# Fitting a nanobody to a PepSY-like protein

How can one binder suit both an oily helix and a sheet where hydrophobic side chains lie among charged ones? That is the problem posed by this site on a PepSY-like beta-lactamase inhibitor from Prolixibacteraceae. A partner must cover nonpolar surface without stranding polar groups away from water.

Target sequence, possibly a single domain: MDAKHFFTKLFSANKSTHTPPVVLTRFNQQFEHPLNVEWQKIGDQFEALFYKNELEHIARYAPTGEMTNLKVNLPLEQLPENIEAEAKKHGELMNVIRIENGKILKFELIVRDRQMNRYFLLISHEGEVIEKEKL

Starting nanobody (VHH): QVQLQESGGGLVQPGGSLRLSCIASGRTYALRYVGWFRQVPGKERTFVSGIRWSDGSTYYVNSVKGRFTISRDRAKNTVYLQMNSLKPEDTAVYYCAATSVLRSGPYWGQGTQVTVSS

In silico complex, binder last:
Amino acid sequence: MDAKHFFTKLFSANKSTHTPPVVLTRFNQQFEHPLNVEWQKIGDQFEALFYKNELEHIARYAPTGEMTNLKVNLPLEQLPENIEAEAKKHGELMNVIRIENGKILKFELIVRDRQMNRYFLLISHEGEVIEKEKL
Amino acid sequence: QVQLQESGGGLVQPGGSLRLSCIASGRTYALRYVGWFRQVPGKERTFVSGIRWSDGSTYYVNSVKGRFTISRDRAKNTVYLQMNSLKPEDTAVYYCAATSVLRSGPYWGQGTQVTVSS
């Protein structure tokens, strides 16, 4: 894949002006008084970025109105102790996101090591590192 | 999440040079790719150059190779596009764009005008 094709595809997601009414209805039923709501279409799904209780949220919906994913940017101190312990093996915590996909709970973390390298970590509720990516 | 601000555009004669800057703010620790796109009125934005934040790997569309150089300063959260040997067909609004590991969709700046004419 050449660079033009790769970058054009990577940056093709667009601000959504045609979010289905069923998605909007379900969003407003699930989140009371959301602030600064921005919608984006990602493939065949719709994603809301918004603030609630001063925390950033990202909620993703199928076109049918089913919420398929919820991300909440948490204060660092709210990371469960077992997840924090695993994360600290990789570096100092910089960011914590809790992910809810149905009943499955995971954490997306950013850590910084002593060499000032940053890593993205995806960790299961049980503390297993699922993914690690240098940033 | 991430905000982008371009600067450095202007009017220049053919064969001249300009340096564009893009300052990222907000959750910059989560950047994956940063790039430059350009848009001529009535047409879609098209890719110009990009850089992978983690390792500094650079990418160019063929029409600018050898003339444009992208670089980054991670300490200043800034990406540069050095544009040399400018041609009238390089005239466009140049947009900085970025992706993040924390969100699927991209972030865009407001754009800076580059005009190459005698």
């Amino acid at each position: 894949m050449d660079a033009k094709h790769f970058f054009t595809k990577l940056f093709s997601a667009n601000k959504s002006t045609h979010t289905p009414p069923v998605v909007l209805t379900r969003f407003n039923q699930q989140f009371e008084h959301p602030l600064n709501v921005e919608w984006q279409k990602i493939g065949d799904q719709f994603e809301a970025l918004f603030y609630k209780n001063e925390l950033e949220h990202i909620a993703r919906y199928a076109p049918t109105g089913e919420m398929t994913n919820l991300k909440v940017n948490l204060p660092l101190e709210q990371l469960p102790e077992n997840i924090e312990a695993e994360a600290k093996k990789h570096g100092e915590l910089m960011n914590v996101i809790r992910i809810e996909n149905g009943k499955i709970l995971k954490f997306e973390l950013i850590v910084r090591d002593r060499q000032m390298n940053r890593y993205f970590l995806l960790i299961s509720h049980e503390g297993e590192v699922i993914e690690k990516e240098k940033l | 999440q991430v905000q982008l601000q371009e600067s450095g555009g202007g009017l220049v004669q053919p064969g001249g040079s300009l340096r564009l800057s893009c300052i990222a703010s907000g959750r910059t620790y989560a950047l994956r790719y940063v790039g430059w796109f350009r848009q001529v009125p009535g047409k879609e934005r098209t890719f110009v150059s990009g850089i992978r934040w983690s390792d500094g790997s650079t990418y160019y569309v063929n029409s600018v190779k050898g003339r444009f150089t992208i670089s980054r300063d991670r300490a200043k959260n800034t990406v540069y596009l050095q544009m040399n040997s400018l041609k009238p067909e390089d005239t466009a609004v140049y947009y900085c764009a970025a992706t993040s590991v924390l969100r699927s969709g991209p972030y865009w700046g407001q754009g800076t005008q580059v005009t190459v004419s005698s």

All structures and outcomes here are computed predictions, not measurements. Residues are numbered sequentially along each chain, without an antibody numbering scheme. Each mutant is made from, and compared with, the incumbent, meaning the best design so far.

## 1. Glycine 105 to alanine

Binder Gly105, in CDR3, only grazes target Ala13, Gln40 and Ile42. What does adding a methyl group do?

Result: Predicted affinity increases, and this mutant becomes the incumbent. Ala105 rests against target Gln40. The methyl probably fills a small space, and it may also stiffen the loop.

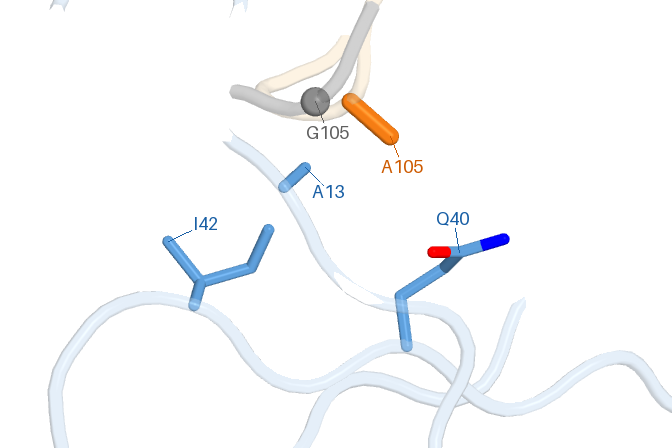
Glycine 105 to alanine beside target Ala13, Gln40 and Ile42, with the old residue gray, the new one orange and the target's residues blue. Dashes in these pictures mark polar contacts in a single prediction; the text goes by what most predictions agree on, which may be fewer bonds.

## 2. Tyrosine 29 to lysine

In CDR1, binder Tyr29 lies against target Met94, Asn95, Ile110 and Arg118, and hydrogen-bonds to Asn95. How does a flexible, positive side chain fare here?

Result: Predicted binding is weaker, so tyrosine stays. Lys29 still touches Met94 and Arg118, with a backbone hydrogen bond to the latter, but leaves Asn95 and Ile110. A slender chain probably covers this patch less well than a ring.

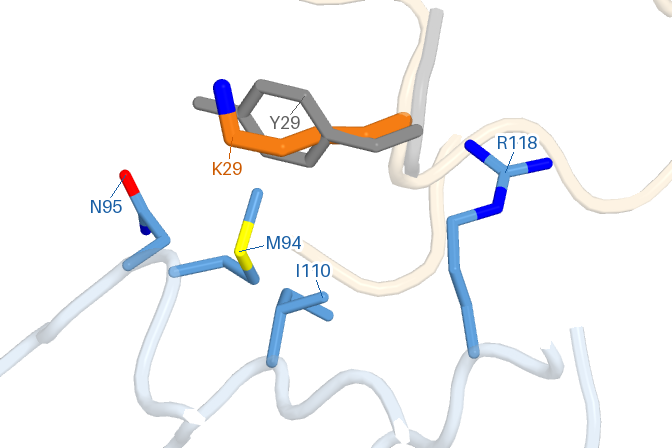
Tyrosine 29 to lysine, with target Met94, Asn95, Ile110 and Arg118.

## 3. Tyrosine 29 to phenylalanine

Binder Tyr29 combines packing on that patch with a hydrogen bond to target Asn95. What happens without its hydroxyl?

Result: Predicted affinity is essentially unchanged, and the incumbent stands. Phe29 covers the same residues, losing the Asn95 bond and making a backbone hydrogen bond to target Arg118. The ring appears to matter more than the hydroxyl.

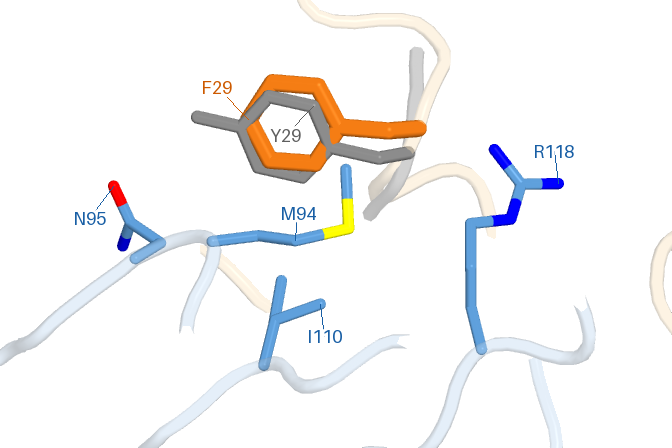
Tyrosine 29 to phenylalanine, with target Met94, Asn95, Ile110 and Arg118.

## 4. Serine 54 to isoleucine

Binder Ser54, in CDR2, meets Lys134 and Leu135 at the target's C-terminus. How does a larger, nonpolar residue compare?

Result: The predicted effect is negative, and serine remains. Ile54 reaches no new partners. This charged chain end may favor a small polar neighbor, though the contacts alone do not explain the loss.

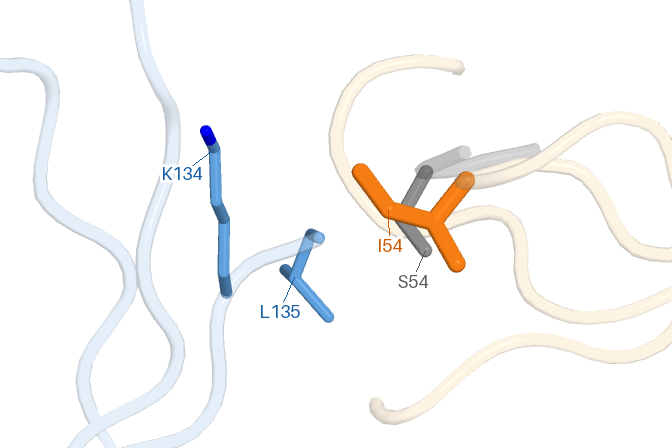
Serine 54 to isoleucine, beside target Lys134 and Leu135.

## 5. Valine 101 to alanine

Binder Val101, in CDR3, sits against a hydrophobic cluster of target Ile110, Phe120 and Leu135. What follows from trimming it?

Result: The replacement brings a predicted gain and is carried forward. Ala101 retains only Leu135, and binder Ser104 loses its packing against target Ile42. Lost contacts do not explain a gain, but the branched valine may have crowded the site or strained the loop.

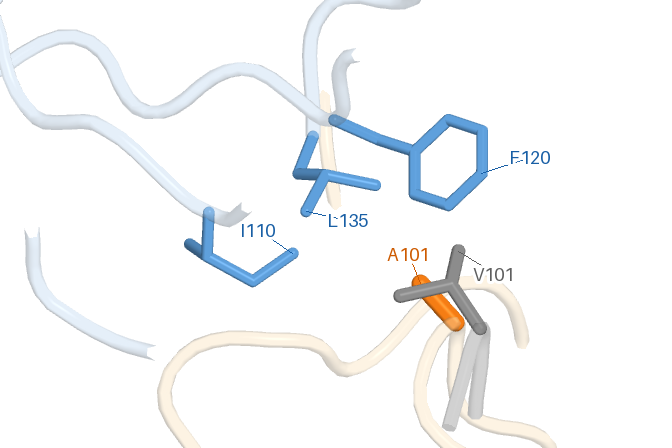
Valine 101 to alanine, with target Ile110, Phe120 and Leu135.

## 6. Tyrosine 33 to lysine, alanine 101 to isoleucine, serine 104 to tryptophan

Binder Tyr33, in CDR1, covers Phe6, Phe7 and Leu10 of the target helix. In CDR3, Ala101 touches target Leu135, and Ser104 hydrogen-bonds to target Arg60. What do these replacements do together?

Result: Predicted affinity decreases, and none is kept. Lys33 gives up Leu10 while bonding to the Phe6 backbone. Ile101 spans the hydrophobic cluster, and Trp104 spreads over target Glu47, Ile58, Arg60, Asn69 and Lys71 without the Arg60 hydrogen bond. Binder Tyr59 also shifts along the helix. Charge beside the helix or bulk in CDR3 could be responsible, but their effects cannot be separated.

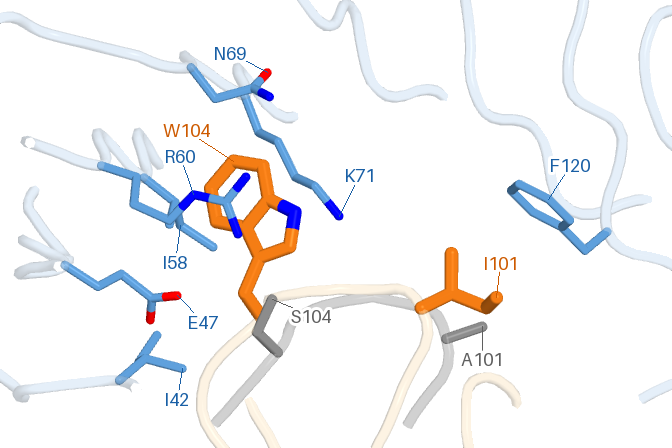
Serine 104 to tryptophan and alanine 101 to isoleucine, with target Ile42, Glu47, Ile58, Arg60, Asn69, Lys71 and Phe120.

## 7. Leucine 31 to phenylalanine, serine 57 to threonine, alanine 98 to isoleucine

Binder Leu31 in CDR1 brushes target Leu135, Ser57 in CDR2 has no lasting target contact, and Ala98 in CDR3 skims target Phe11. What comes of enlarging all three?

Result: Predicted binding is stronger, and all three join the incumbent. Each remains as peripheral as before. Elsewhere, binder Ser104 regains target Ile42, and binder Arg27 loses its hydrogen bond to target Asn73. Better internal support for the loops is plausible, though no single replacement can be credited.

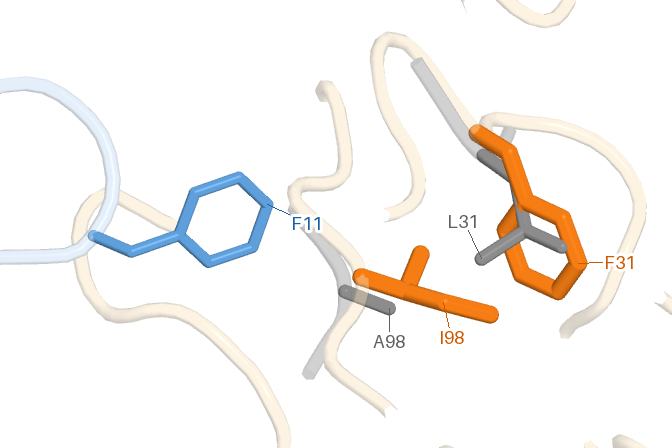
Leucine 31 to phenylalanine and alanine 98 to isoleucine, with target Phe11.

## 8. Arginine 27 to threonine, leucine 102 to asparagine, proline 106 to serine

Binder Arg27, in CDR1, forms a salt bridge with target Glu56. In CDR3, Leu102 leans on target Asn95 and Pro106 on target Phe11. How do neutral polar residues serve here?

Result: There is a large predicted loss, and the mutant is dropped. Thr27 trades the salt bridge for a backbone hydrogen bond to target Arg118, Asn102 makes only glancing contacts, and Ser106 still meets Phe11. Binder Tyr29 leaves target Met94 and Asn95. Together, the replacements seem to unseat CDR1.

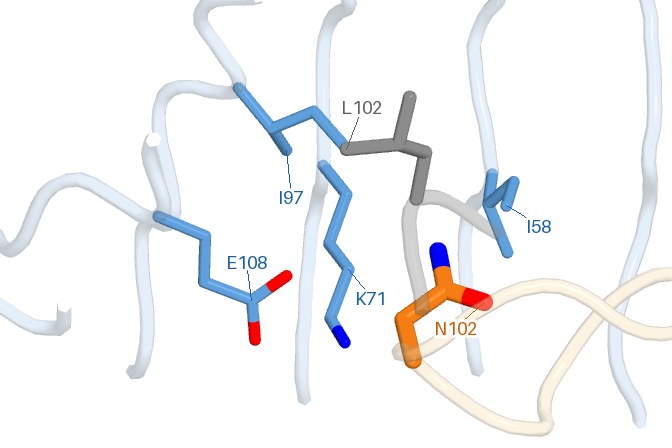
Leucine 102 to asparagine, with the old binder overlaid on the new pose, near target Ile58, Lys71, Ile97 and Glu108.

## 9. Tyrosine 29 to glutamine, tyrosine 59 to asparagine, isoleucine 98 to leucine

Binder Tyr29 occupies the patch around target Met94, Tyr59 in CDR2 covers target Ala3 and Phe7, and Ile98 grazes target Phe11. What happens when both rings become amides and the branch at 98 moves?

Result: Predicted affinity decreases sharply, leaving the incumbent in place. Gln29 offers only a backbone hydrogen bond to target Arg118, Asn59 shifts to target Asp2 and Lys4, and Leu98 brushes Phe7. Losing aromatic packing on both sheet and helix is a likely cause.

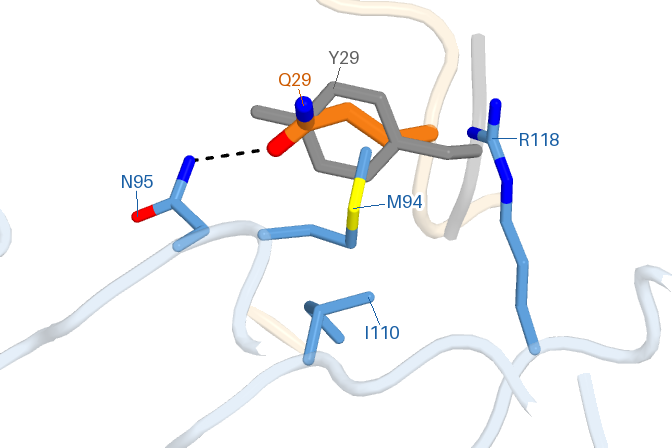
Tyrosine 29 to glutamine, with target Met94, Asn95, Ile110 and Arg118.

## 10. Alanine 105 to tryptophan

Binder Ala105 rests against target Gln40. What does a broad ring do in its place?

Result: The predicted effect is negative, so alanine stays. Trp105 keeps Gln40, reaches target Leu49 and hydrogen-bonds to target Glu47. However, binder Arg27 loses target Glu56, and binder Tyr29 loses target Asn95. Accommodating the ring probably shifts the binder at CDR1's expense.

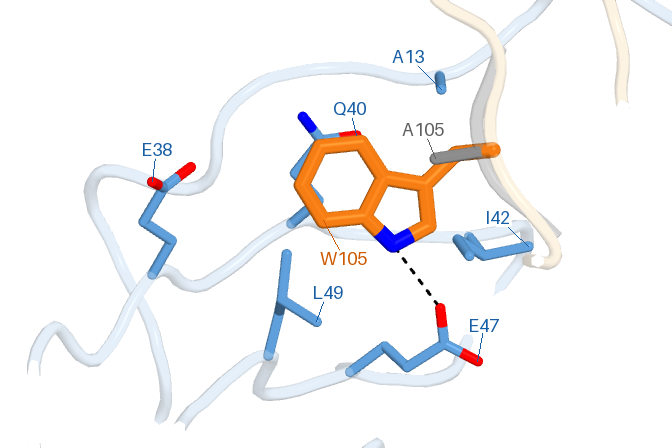
Alanine 105 to tryptophan, among target Ala13, Glu38, Gln40, Ile42, Glu47 and Leu49.

## 11. Tyrosine 29 to aspartate

Binder Tyr29 touches target Met94, Asn95, Ile110 and the positively charged Arg118. How does a negative side chain compare?

Result: Predicted binding is weaker, and tyrosine is retained. Asp29 touches Ile110 and Arg118 but forms no salt bridge and loses Met94 and Asn95. Since lysine also brings a predicted loss, the patch appears to prefer a ring to either charge.

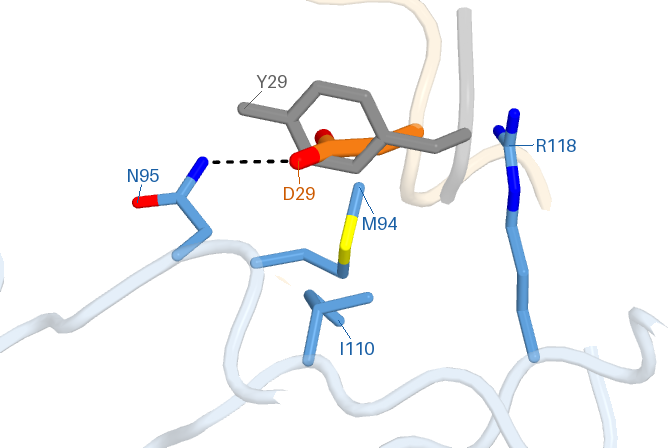
Tyrosine 29 to aspartate, with target Met94, Asn95, Ile110 and Arg118.

## 12. Alanine 101 to valine

Binder Ala101 touches target Leu135. With positions 31, 57 and 98 now changed, what does restoring valine do?

Result: The reversal gives a predicted loss and is discarded. Val101 recovers target Ile110 and Phe120, while binder Ala30 loses Ile110. Alanine is thus favored in both backgrounds, perhaps because it lets neighboring loops settle more comfortably.

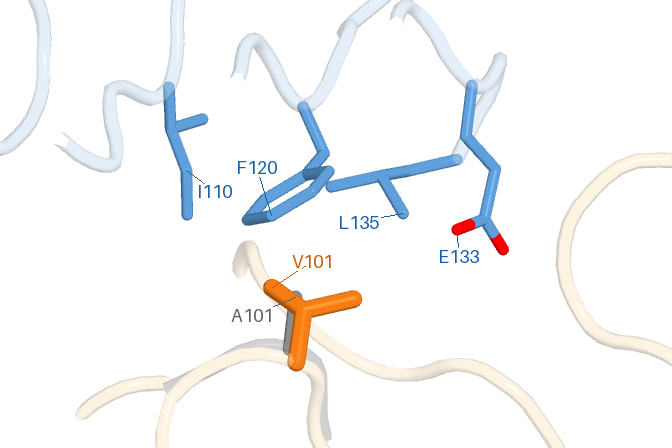
Alanine 101 to valine, with target Ile110, Phe120, Glu133 and Leu135.

## 13. Arginine 27 to glutamine

Binder Arg27 pairs with target Glu56. What is the effect of removing its charge?

Result: Predicted binding holds about level, and the incumbent keeps arginine. Gln27 only skims target Asn73 and Asn95, while binder Leu102 picks up target Ile110. The salt bridge seems dispensable, so its loss alone is unlikely to explain mutant 8.

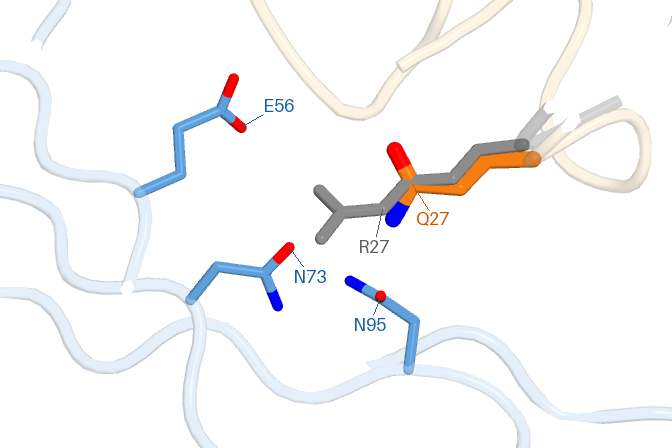
Arginine 27 to glutamine, near target Glu56, Asn73 and Asn95.

## 14. Tyrosine 29 to serine, tyrosine 33 to asparagine, arginine 103 to glycine

Binder Tyr29 covers the target's Met94 patch, and Tyr33 lies on target Phe6, Phe7, Leu10 and Phe11. Arg103, in CDR3, lightly contacts target Glu38, Leu49 and Ile58. What if all three shrink?

Result: Predicted binding is far weaker, and the mutant is set aside. No reliable binding arrangement emerges, so its contacts cannot be described. Removing both rings plausibly costs important packing, and glycine may loosen CDR3.

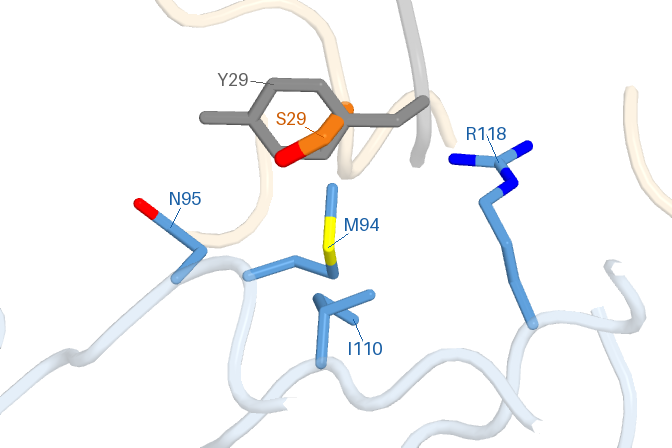
Tyrosine 29 to serine, with target Met94, Asn95, Ile110 and Arg118.

## 15. Arginine 32 to lysine

Binder Arg32, in CDR1, forms a salt bridge with target Glu133. How does a different positive group fare?

Result: Predicted affinity decreases, so arginine stays. Lys32 preserves the bridge, but binder Tyr29 no longer rests on target Arg118. Arginine's longer reach and flat end may help position the loop.

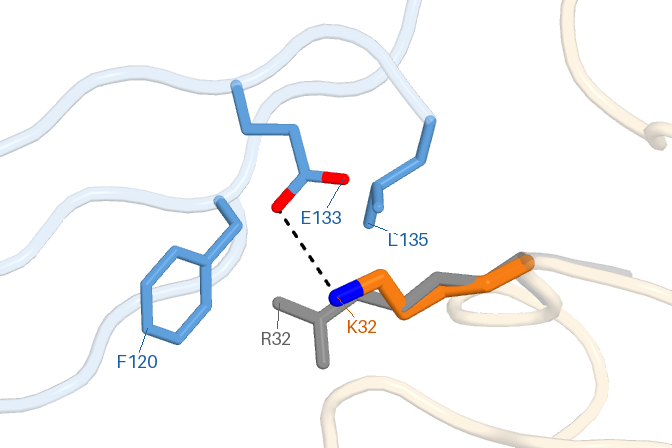
Arginine 32 to lysine, with target Phe120, Glu133 and Leu135.

## The final design

Mutant 7 is the overall best, with a large predicted gain over the start. It carries leucine 31 to phenylalanine, serine 57 to threonine, alanine 98 to isoleucine, valine 101 to alanine and glycine 105 to alanine.

Final sequence: QVQLQESGGGLVQPGGSLRLSCIASGRTYAFRYVGWFRQVPGKERTFVSGIRWSDGTTYYVNSVKGRFTISRDRAKNTVYLQMNSLKPEDTAVYYCAITSALRSAPYWGQGTQVTVSS

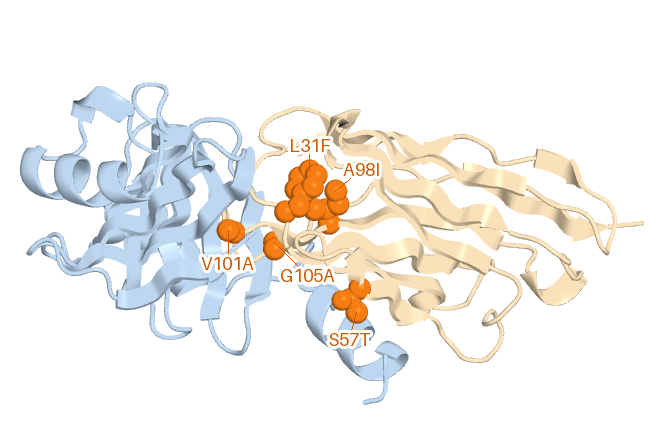
The final complex, with the target pale blue, the binder pale orange and the side chains that differ from the start as orange spheres.

## What this target wants from a binder

The predictions favor aromatic cover on both helix and sheet. Binder Tyr33, Phe37, Phe47, Tyr59 and Trp108 line the target helix around Phe7 and Phe11, although none is tested alone. On the sheet, binder position 29 favors tyrosine or phenylalanine against target Met94, Asn95, Ile110 and Arg118.

In CDR3, the predictions favor alanine at 101 and 105, with Ser104 hydrogen-bonding to target Glu47 and Arg60. Arginine is preferred to lysine at binder position 32, opposite target Glu133, whereas position 27 tolerates glutamine. Binder Phe31, Thr57 and Ile98 are favored as a group.

The changes to avoid are a charge at binder position 29, polar replacements of several interface rings at once, isoleucine at 54, and side chains bulkier than alanine at 101 or 105. At those two CDR3 positions, the larger residues tried touch more of the target yet give weaker predicted binding.